A minibinder against the sulfur carrier subunit of molybdopterin synthase

The target is the sulfur carrier subunit of a bacterial molybdopterin synthase: MTTATATIRVRLFARYAELVGRAEAAVSVSLPATVDDVVRRLRDEFPGARELPERPLAAVNLRQVKLDTRVKDGDEVALLPPIAGG

The starting design is a helical minibinder of 72 residues: SPSLDMVLLYANIFMQNNGFSEDEKDKVRKAVKEFVENGGSSLEELAELISRKFSPRAGRLFRAGIEQAEAQ

In silico complex, binder last:
Amino acid sequence: MTTATATIRVRLFARYAELVGRAEAAVSVSLPATVDDVVRRLRDEFPGARELPERPLAAVNLRQVKLDTRVKDGDEVALLPPIAGG
Amino acid sequence: SPSLDMVLLYANIFMQNNGFSEDEKDKVRKAVKEFVENGGSSLEELAELISRKFSPRAGRLFRAGIEQAEAQ
């Protein structure tokens, strides 16, 4: 039995793209996984991602979600600065 | 200028916080997609379209999304 794996596309907006060094990335996570797990994987693969704030705004397929929301294979996760004054 | 997806994400948040249902927000997303597919690119023209097609309130919330994205 193999553990299911998802490839998640991550889009990084505004200064998050500068911190990570790219506007888009792909990360692999073992299912079941959450947006938190995707962000953790991103931090592991891209040193600049460690500079992201602890609680960025996140969207899955362009719908805002909480960080504990589950993801599935082929999902897109967007990370962007919080509204409360940037 | 900010990307359209970033504008739409912030606008979606403002609409959610102002009582728009998921169905209403889906219709706005569809209208934005159609605007782009028809060659539209001006955020101001898009905001006016949203205002006319849905309501002046929807247009104002979409403009708030533009302003938030521009502030980043």

The site is a largely hydrophobic patch of target strands, including Phe13, Leu57, Ala59 and Leu80, bordered by Arg11, a loop carrying Leu62, Arg63 and Gln64, and a tail carrying Pro81 and Ile83. The binder lays its first helix across this patch, with Asp5 forming a salt bridge to the target's Arg11. Its second helix faces Arg63, and its C-terminal end meets the tail.

All structures and binding outcomes here come from computational prediction, and none is an experimental measurement. Each variant is built on and compared with the reference, meaning the best design up to that point.

The first variant changes asparagine 12 to leucine in the binder's first helix and leucine 49 to isoleucine in its third. Neither original residue has a steady contact with the target. Predicted binding is stronger, and this becomes the reference. Leu12 just grazes the target's Leu62, while Ile49 stays out of the interface. Leucine suits both a helix and a nonpolar neighbor, which may help, but so light a contact does not settle which substitution matters.

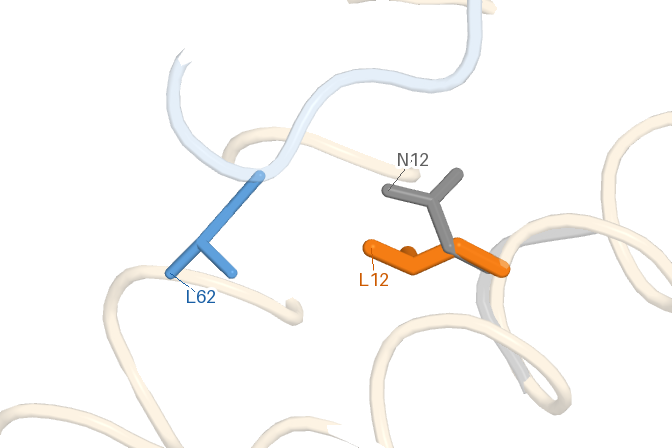
Asparagine 12 to leucine beside the target's Leu62, with the old side chain in gray, the new one in orange and target residues in blue. In every panel, a dashed line is a polar contact in that particular model; the text counts only contacts that most of the models share.

Next, isoleucine 13 to proline is paired with glutamate 22 to aspartate. Ile13 rests against the target's Leu57, Gln64 and Ile83, and Glu22 forms a salt bridge with its Arg63. The pair is predicted to impair binding severely, and no reliable placement of the binder emerges. Proline is the natural suspect, since it cannot donate a backbone hydrogen bond and would disturb the main binding helix, though the shorter acid may contribute.

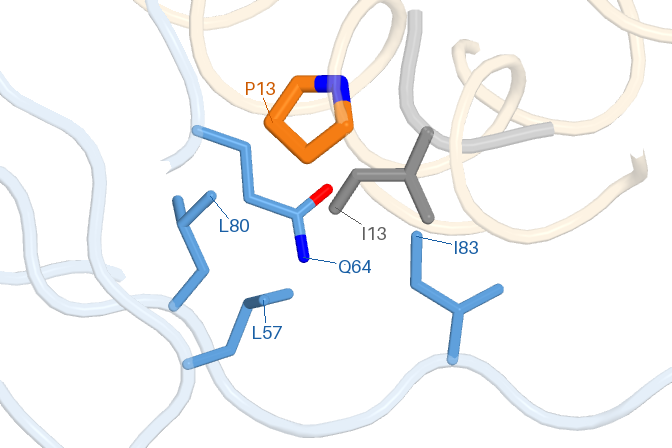
Isoleucine 13 to proline, with the target's Leu57, Gln64, Leu80 and Ile83.

Another variant combines arginine 29 to glutamine with glutamine 68 to methionine. Arg29 donates a hydrogen bond to the backbone of the target's Leu62 and lies against Arg63, despite their like charges; Gln68 touches the target's Ile83. Predicted binding is weaker. Met68 still meets Ile83, but Gln29 only brushes Leu62, and the binder's Tyr10 loses contact with Leu57. Relieving the charge repulsion may not make up for the lost reach and hydrogen bond, although the methionine could share the blame.

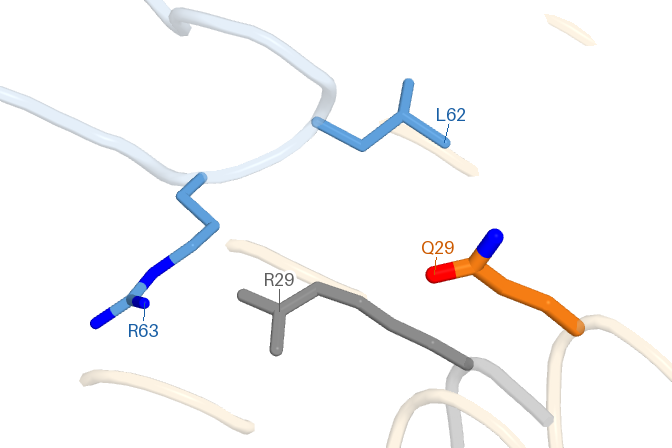
Arginine 29 to glutamine, with the target's Leu62 and Arg63.

Serine 41 to threonine alters a binder loop residue that has no lasting contact with the target. Predicted binding is essentially unchanged, and the reference stays. Thr41 is also clear of the interface, so its extra methyl group has nothing on the target to engage.

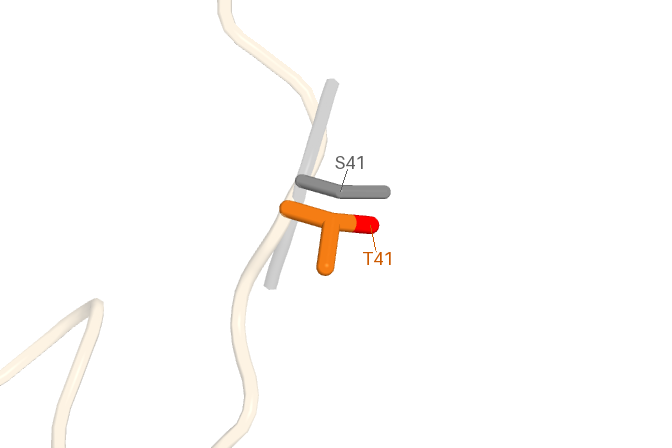
Serine 41 to threonine, with no target residue near enough to be drawn.

Methionine 6 to tryptophan comes together with aspartate 26 to tyrosine. Met6 leans on the target's Phe13, and Asp26 forms a salt bridge with its Arg63. This is predicted to destabilize the complex greatly, leaving the binder's position uncertain. A rigid indole may fit poorly where flexible methionine sat, and tyrosine gives up a favorable charge pair; either could be responsible.

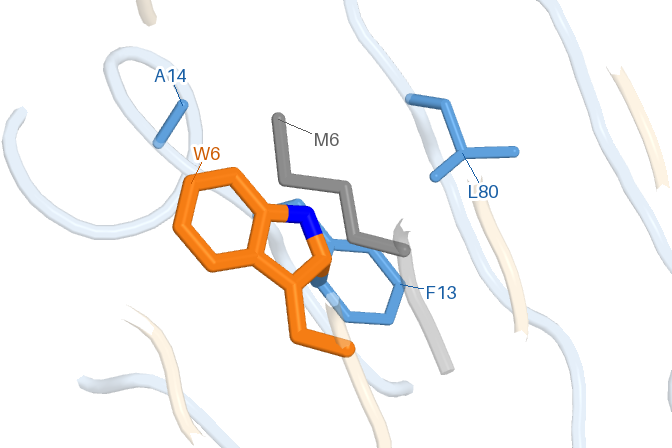
Methionine 6 to tryptophan, with the target's Phe13, Ala14 and Leu80.

Leucine 9 to phenylalanine acts at the center of the first helix, where Leu9 sits against the target's Ala59, Leu62 and Leu80. Predicted binding is much weaker. Phe9 keeps Ala59 and Leu80 and reaches Leu57, Ala58 and Gln64, but loses Leu62. The larger ring probably cannot settle where leucine did, and touching more of the target does not amount to a better fit.

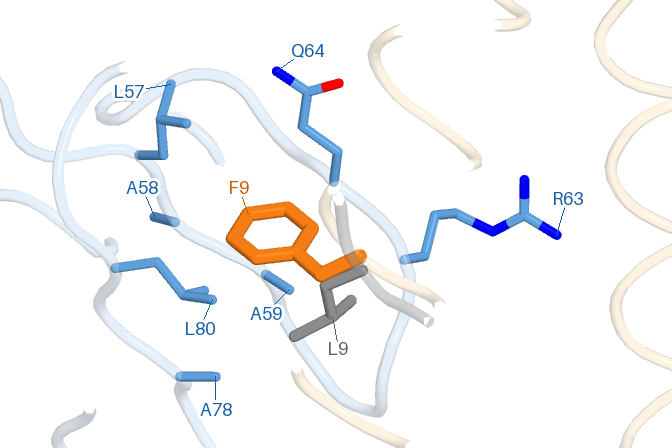
Leucine 9 to phenylalanine, among target residues including Leu57, Ala58, Ala59, Gln64 and Leu80.

The same Leu9 is replaced again in a variant with leucine 9 to histidine and phenylalanine 14 to leucine. The binder's Phe14 touches the target's Ile83. Together they are predicted to improve binding, and both are carried forward. His9 keeps Leu62 and Leu80 and trades Ala59 for the target's Phe13 and Ala78, while Leu14 maintains the Ile83 contact.

The surrounding interface adjusts as well. The binder's Leu12 now settles against Leu62, and its Gln16 lies along Gln64 and hydrogen bonds to that residue's backbone. In exchange, the binder's Asp5 leaves Leu62, Tyr10 leaves Leu57, and Asp26 loses its salt bridge to Arg63. A compact ring at position 9 may let the helix seat better, but its effect cannot be separated from that of Leu14.

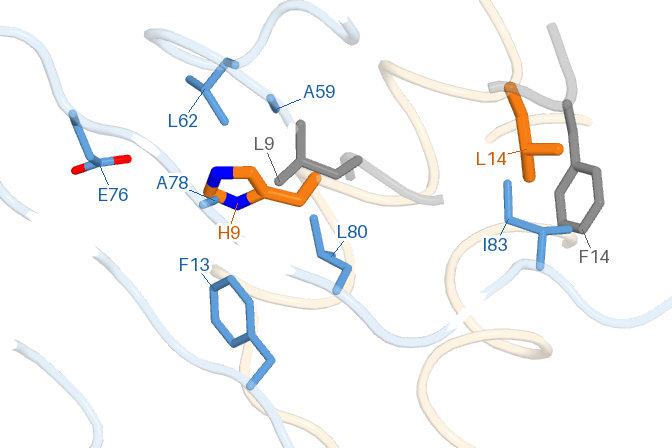
Leucine 9 to histidine and phenylalanine 14 to leucine, with target residues including Phe13, Leu62, Ala78, Leu80 and Ile83.

Methionine 6 to phenylalanine is then combined with glutamine 72 to tyrosine. Met6 contacts the target's Phe13, and Gln72, at the binder's C terminus, contacts its Ala14 and Pro81. The variant is predicted to impair binding. Phe6 spreads from Phe13 onto Ala14, Leu80 and Pro81, while Tyr72 keeps Pro81, leaves Ala14 and hydrogen bonds to the backbone of Pro82. Meanwhile the binder's Gln16 no longer rests against Gln64, and its Asp5 approaches the like charge of the target's Glu76. The added bulk may nudge the helix out of its preferred seat.

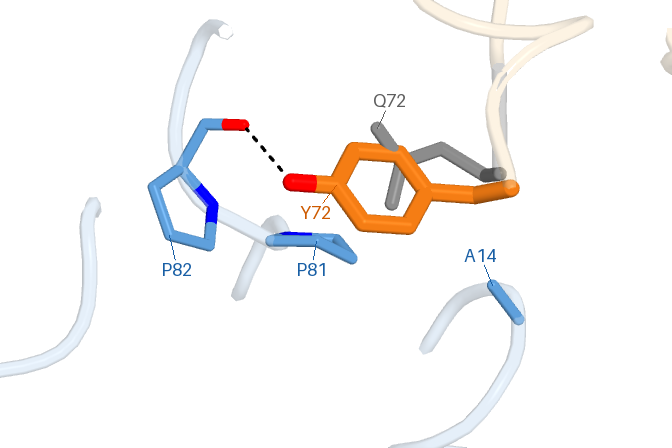
Glutamine 72 to tyrosine, with the target's Ala14, Pro81 and Pro82.

Asparagine 17 to leucine and glutamate 22 to phenylalanine both replace polar residues facing the target's loop. Asn17 hydrogen bonds to Gln64, and Glu22 lies against Arg63 in a salt bridge. Predicted binding is far weaker, with no dependable arrangement of the two chains. Neither new side chain can make the polar interaction it replaces, which plausibly matters at this exposed edge.

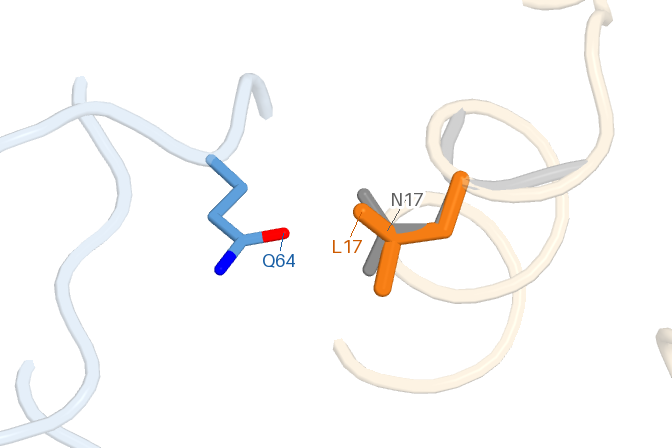
Asparagine 17 to leucine near the target's Gln64, with the variant laid onto the earlier design's pose.

Methionine 6 to phenylalanine returns, now with glutamate 22 to arginine, altering the residues that meet the target's Phe13 and Arg63 respectively. The combination is predicted to destabilize the complex substantially. Phe6 touches Phe13, Ala14 and Leu80. Arg22 lies against Arg63, and the binder's Arg29 also draws near that charge, although Asp26 regains its salt bridge. Crowded positive charge could explain why this fares worse than the earlier Phe6 variant.

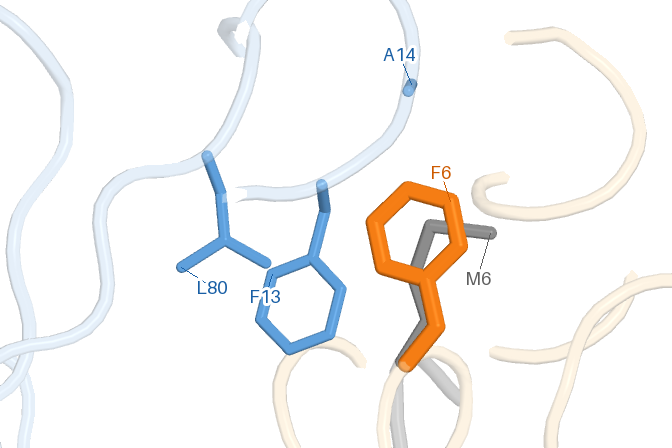
Methionine 6 to phenylalanine, with the target's Phe13, Ala14 and Leu80.

Tyrosine 10 to glutamine is tried with glutamine 16 to serine. Tyr10 lies on the target's Leu80 and Ile83 and hydrogen bonds to the backbone of Pro81; Gln16 holds the target's Gln64 through side chain contact and a backbone hydrogen bond. Predicted binding falls sharply, and the binder finds no well-defined position. Glutamine lacks tyrosine's broad ring and serine lacks glutamine's reach, so the helix probably loses support on both flanks.

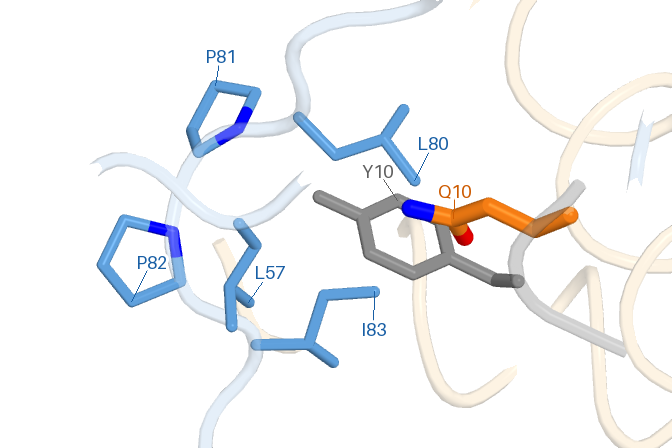
Tyrosine 10 to glutamine, with the target's Leu57, Leu80, Pro81, Pro82 and Ile83.

The next pairing is isoleucine 13 to valine and glutamate 22 to phenylalanine. In this reference Ile13 touches the target's Leu57 and Gln64, and Glu22 has its salt bridge to Arg63. These substitutions are predicted to impair binding greatly. Val13 meets Gln64 and Ile83 but no longer Leu57, and Phe22 lies against Arg63 without balancing its charge. Both losses are plausible contributors.

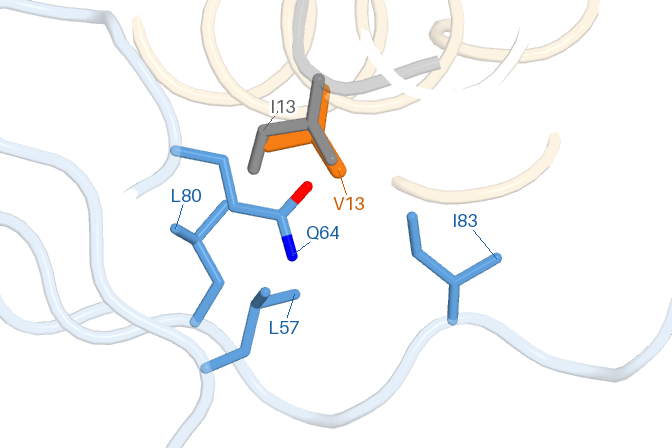
Isoleucine 13 to valine, with the target's Leu57, Gln64, Leu80 and Ile83.

Arginine 29 to lysine changes a second-helix residue that now rests on the target's Leu62. This is predicted to stabilize the complex, and Lys29 joins the reference. It touches the same Leu62, so the contacts do not explain the gain. Perhaps lysine keeps the reach that glutamine lacked while being easier to accommodate than arginine's broad head.

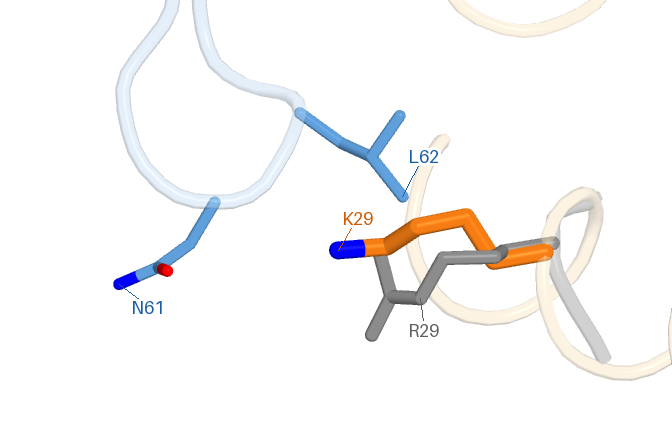
Arginine 29 to lysine, with the target's Asn61 and Leu62.

Glutamine 72 to isoleucine revisits the binder's terminal residue, which sits against the target's Ala14 and Pro81. Predicted binding is weaker. Ile72 keeps the same partners, leaving no obvious structural cause, though an exposed chain end may simply prefer a flexible, polar side chain.

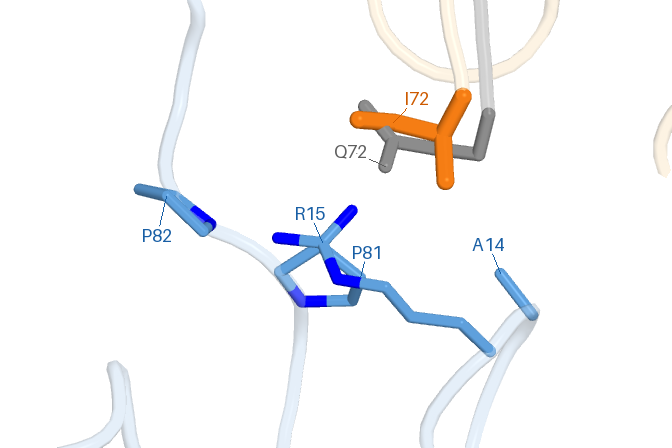
Glutamine 72 to isoleucine, with the target's Ala14, Arg15, Pro81 and Pro82.

Leucine 8 to serine changes another of the binder residues covering the target's Leu62. The substitution is predicted to destabilize the complex. Ser8 hardly reaches Leu62, and a new hydrogen bond from the binder's Lys29 to the backbone of the target's Asn61 does not compensate. The likely cost is lost hydrophobic cover, perhaps compounded by serine's lower helix propensity.

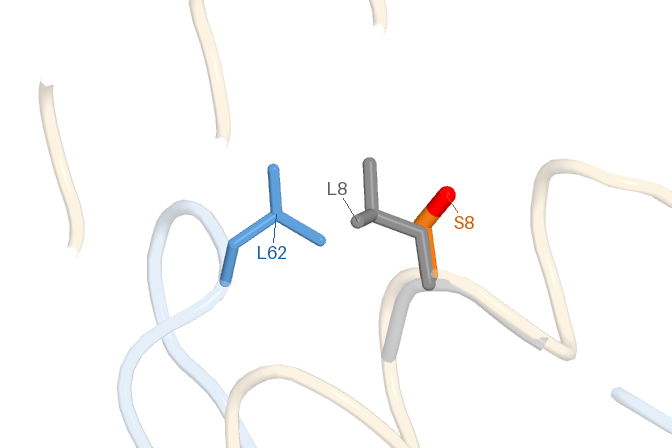
Leucine 8 to serine, beside the target's Leu62.

Methionine 6 to phenylalanine is next joined by tyrosine 10 to aspartate. Met6 touches the target's Phe13, while Tyr10 covers Leu80 and Ile83 and bonds to the Pro81 backbone. Predicted binding is drastically weaker, and the complex has no trustworthy pose. Since the other Phe6 variants kept a defined pose, suspicion falls on Asp10, which would bring a short, charged side chain to a nonpolar surface.

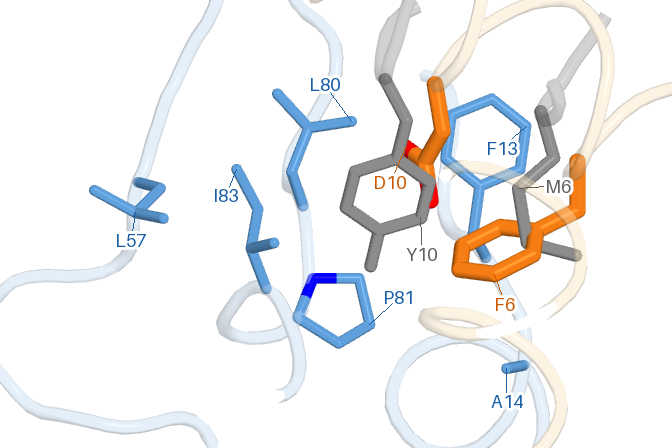
Tyrosine 10 to aspartate and methionine 6 to phenylalanine, with the target's Phe13, Ala14, Leu57, Leu80, Pro81 and Ile83.

Isoleucine 13 to phenylalanine and leucine 14 to isoleucine alter neighbors on the first helix. Ile13 contacts the target's Leu57, Gln64 and Ile83, and Leu14 also contacts Ile83. Predicted binding stays about the same, so the reference is retained. Phe13 of the binder keeps Leu57 and Gln64 and trades Ile83 for Ala58, while Ile14 only skims Ile83. The binder's Tyr10 regains Leu57, and its Lys25 and Lys29 hydrogen bond to Gln64 and the Leu62 backbone respectively. However, Leu12 leaves Leu62 and Gln16 lets go of Gln64, so gains and losses appear to cancel.

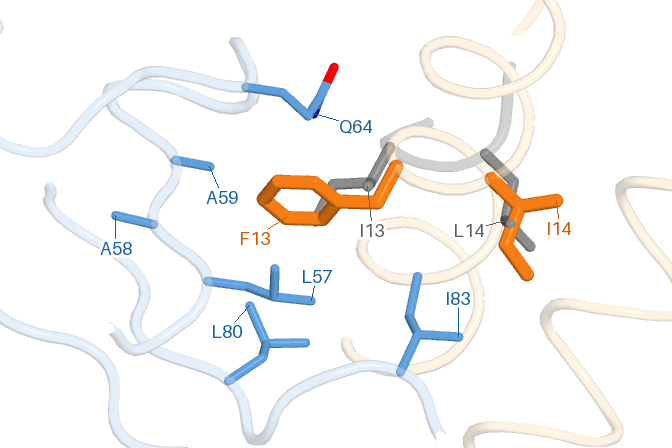
Isoleucine 13 to phenylalanine and leucine 14 to isoleucine, with target residues including Leu57, Ala58, Gln64 and Ile83.

Isoleucine 13 to valine is now coupled with glutamate 22 to aspartate. Ile13 spans the target's Leu57, Gln64 and Ile83, and Glu22 here lies against Arg63 without a salt bridge. The pair is predicted to impair binding. Val13 again misses Leu57. Asp22 and the binder's Asp26 both form salt bridges with Arg63, though its Lys25 also comes near that positive charge. The loss is smaller than when valine accompanied Phe22, suggesting that an acid suits position 22 better, but the references differ.

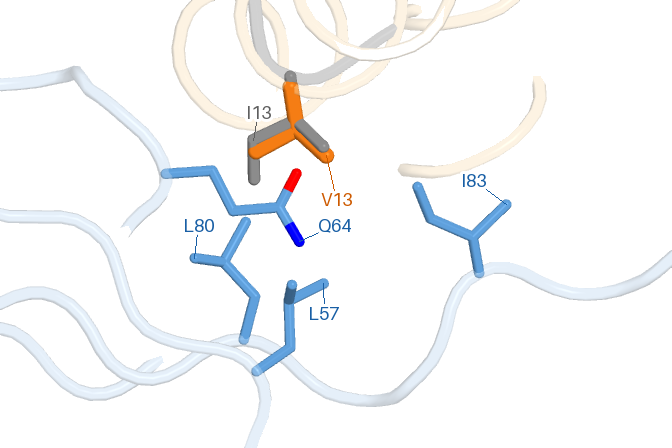
Isoleucine 13 to valine, among the target's Leu57, Gln64, Leu80 and Ile83.

Histidine 9 to phenylalanine is combined with isoleucine 13 to methionine. His9 nestles among the target's Phe13, Leu62, Ala78 and Leu80, and Ile13 meets Leu57, Gln64 and Ile83. Predicted binding is much weaker. Phe9 keeps all of histidine's partners and adds Ala59, and Met13 keeps those of isoleucine, so lost contacts are not the explanation. Phenylalanine at position 9 was also very costly on its own, which hints at a poor fit for that ring, although methionine may contribute.

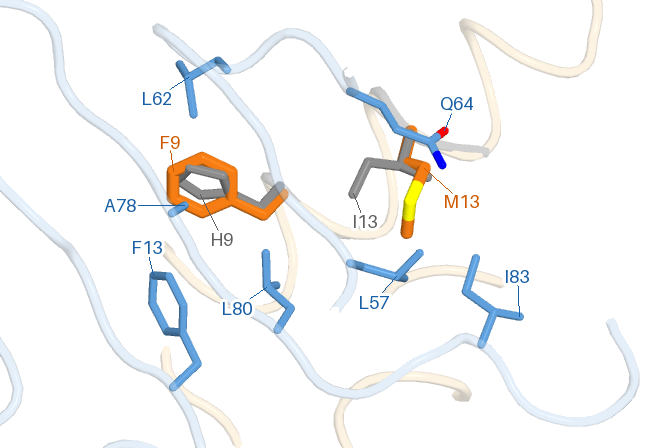
Histidine 9 to phenylalanine and isoleucine 13 to methionine, with target residues including Phe13, Leu57, Leu62, Gln64, Leu80 and Ile83.

The best design overall carries leucine 9 to histidine, asparagine 12 to leucine, phenylalanine 14 to leucine, arginine 29 to lysine and leucine 49 to isoleucine. Its predicted binding is far stronger than that of the starting design, and its interface is modelled with confidence.

Its sequence is: SPSLDMVLHYALILMQNNGFSEDEKDKVKKAVKEFVENGGSSLEELAEIISRKFSPRAGRLFRAGIEQAEAQ

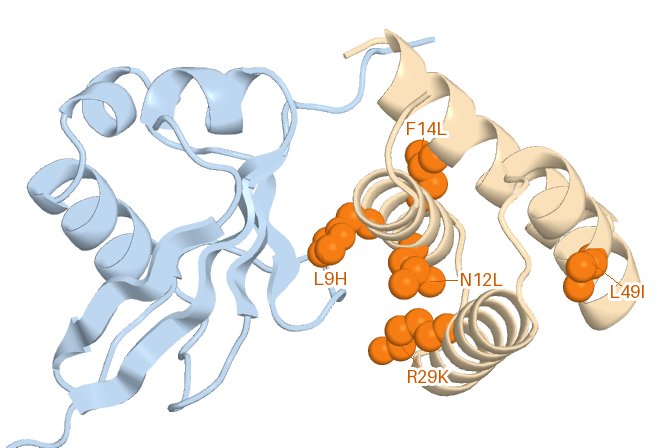
The final complex, with the target in pale blue, the binder in pale orange and side chains that differ from the start as orange spheres.

For this target, the predictions favor an unbroken helix with closely fitted side chains across the hydrophobic patch. Binder position 9 does best with histidine, at least alongside Leu14, facing the target's Phe13, Leu62, Ala78 and Leu80. Position 10 favors tyrosine, which covers Leu80 and Ile83 and bonds to the Pro81 backbone. Position 13 appears to need a nonpolar side chain that reaches Leu57, with isoleucine retained and phenylalanine tolerated alongside Ile14. Methionine at 6 meets the target's Phe13, while leucines at 8 and 12 and lysine at 29 cover Leu62.

Around the rim, the favored binder residues are polar: Asp5 for the target's Arg11, Gln16 and Asn17 for Gln64, Glu22 beside Arg63, and Gln68 and Gln72 along the tail. The predictions argue against phenylalanine at 9, serine at 8 and isoleucine at 72. Less directly, because these came in pairs, they discourage proline or valine at 13, aromatics at 6, smaller polar residues at 10, and aromatic or positive residues at 22. Extra hydrophobic bulk or extra contacts alone are a poor guide to stronger predicted binding here.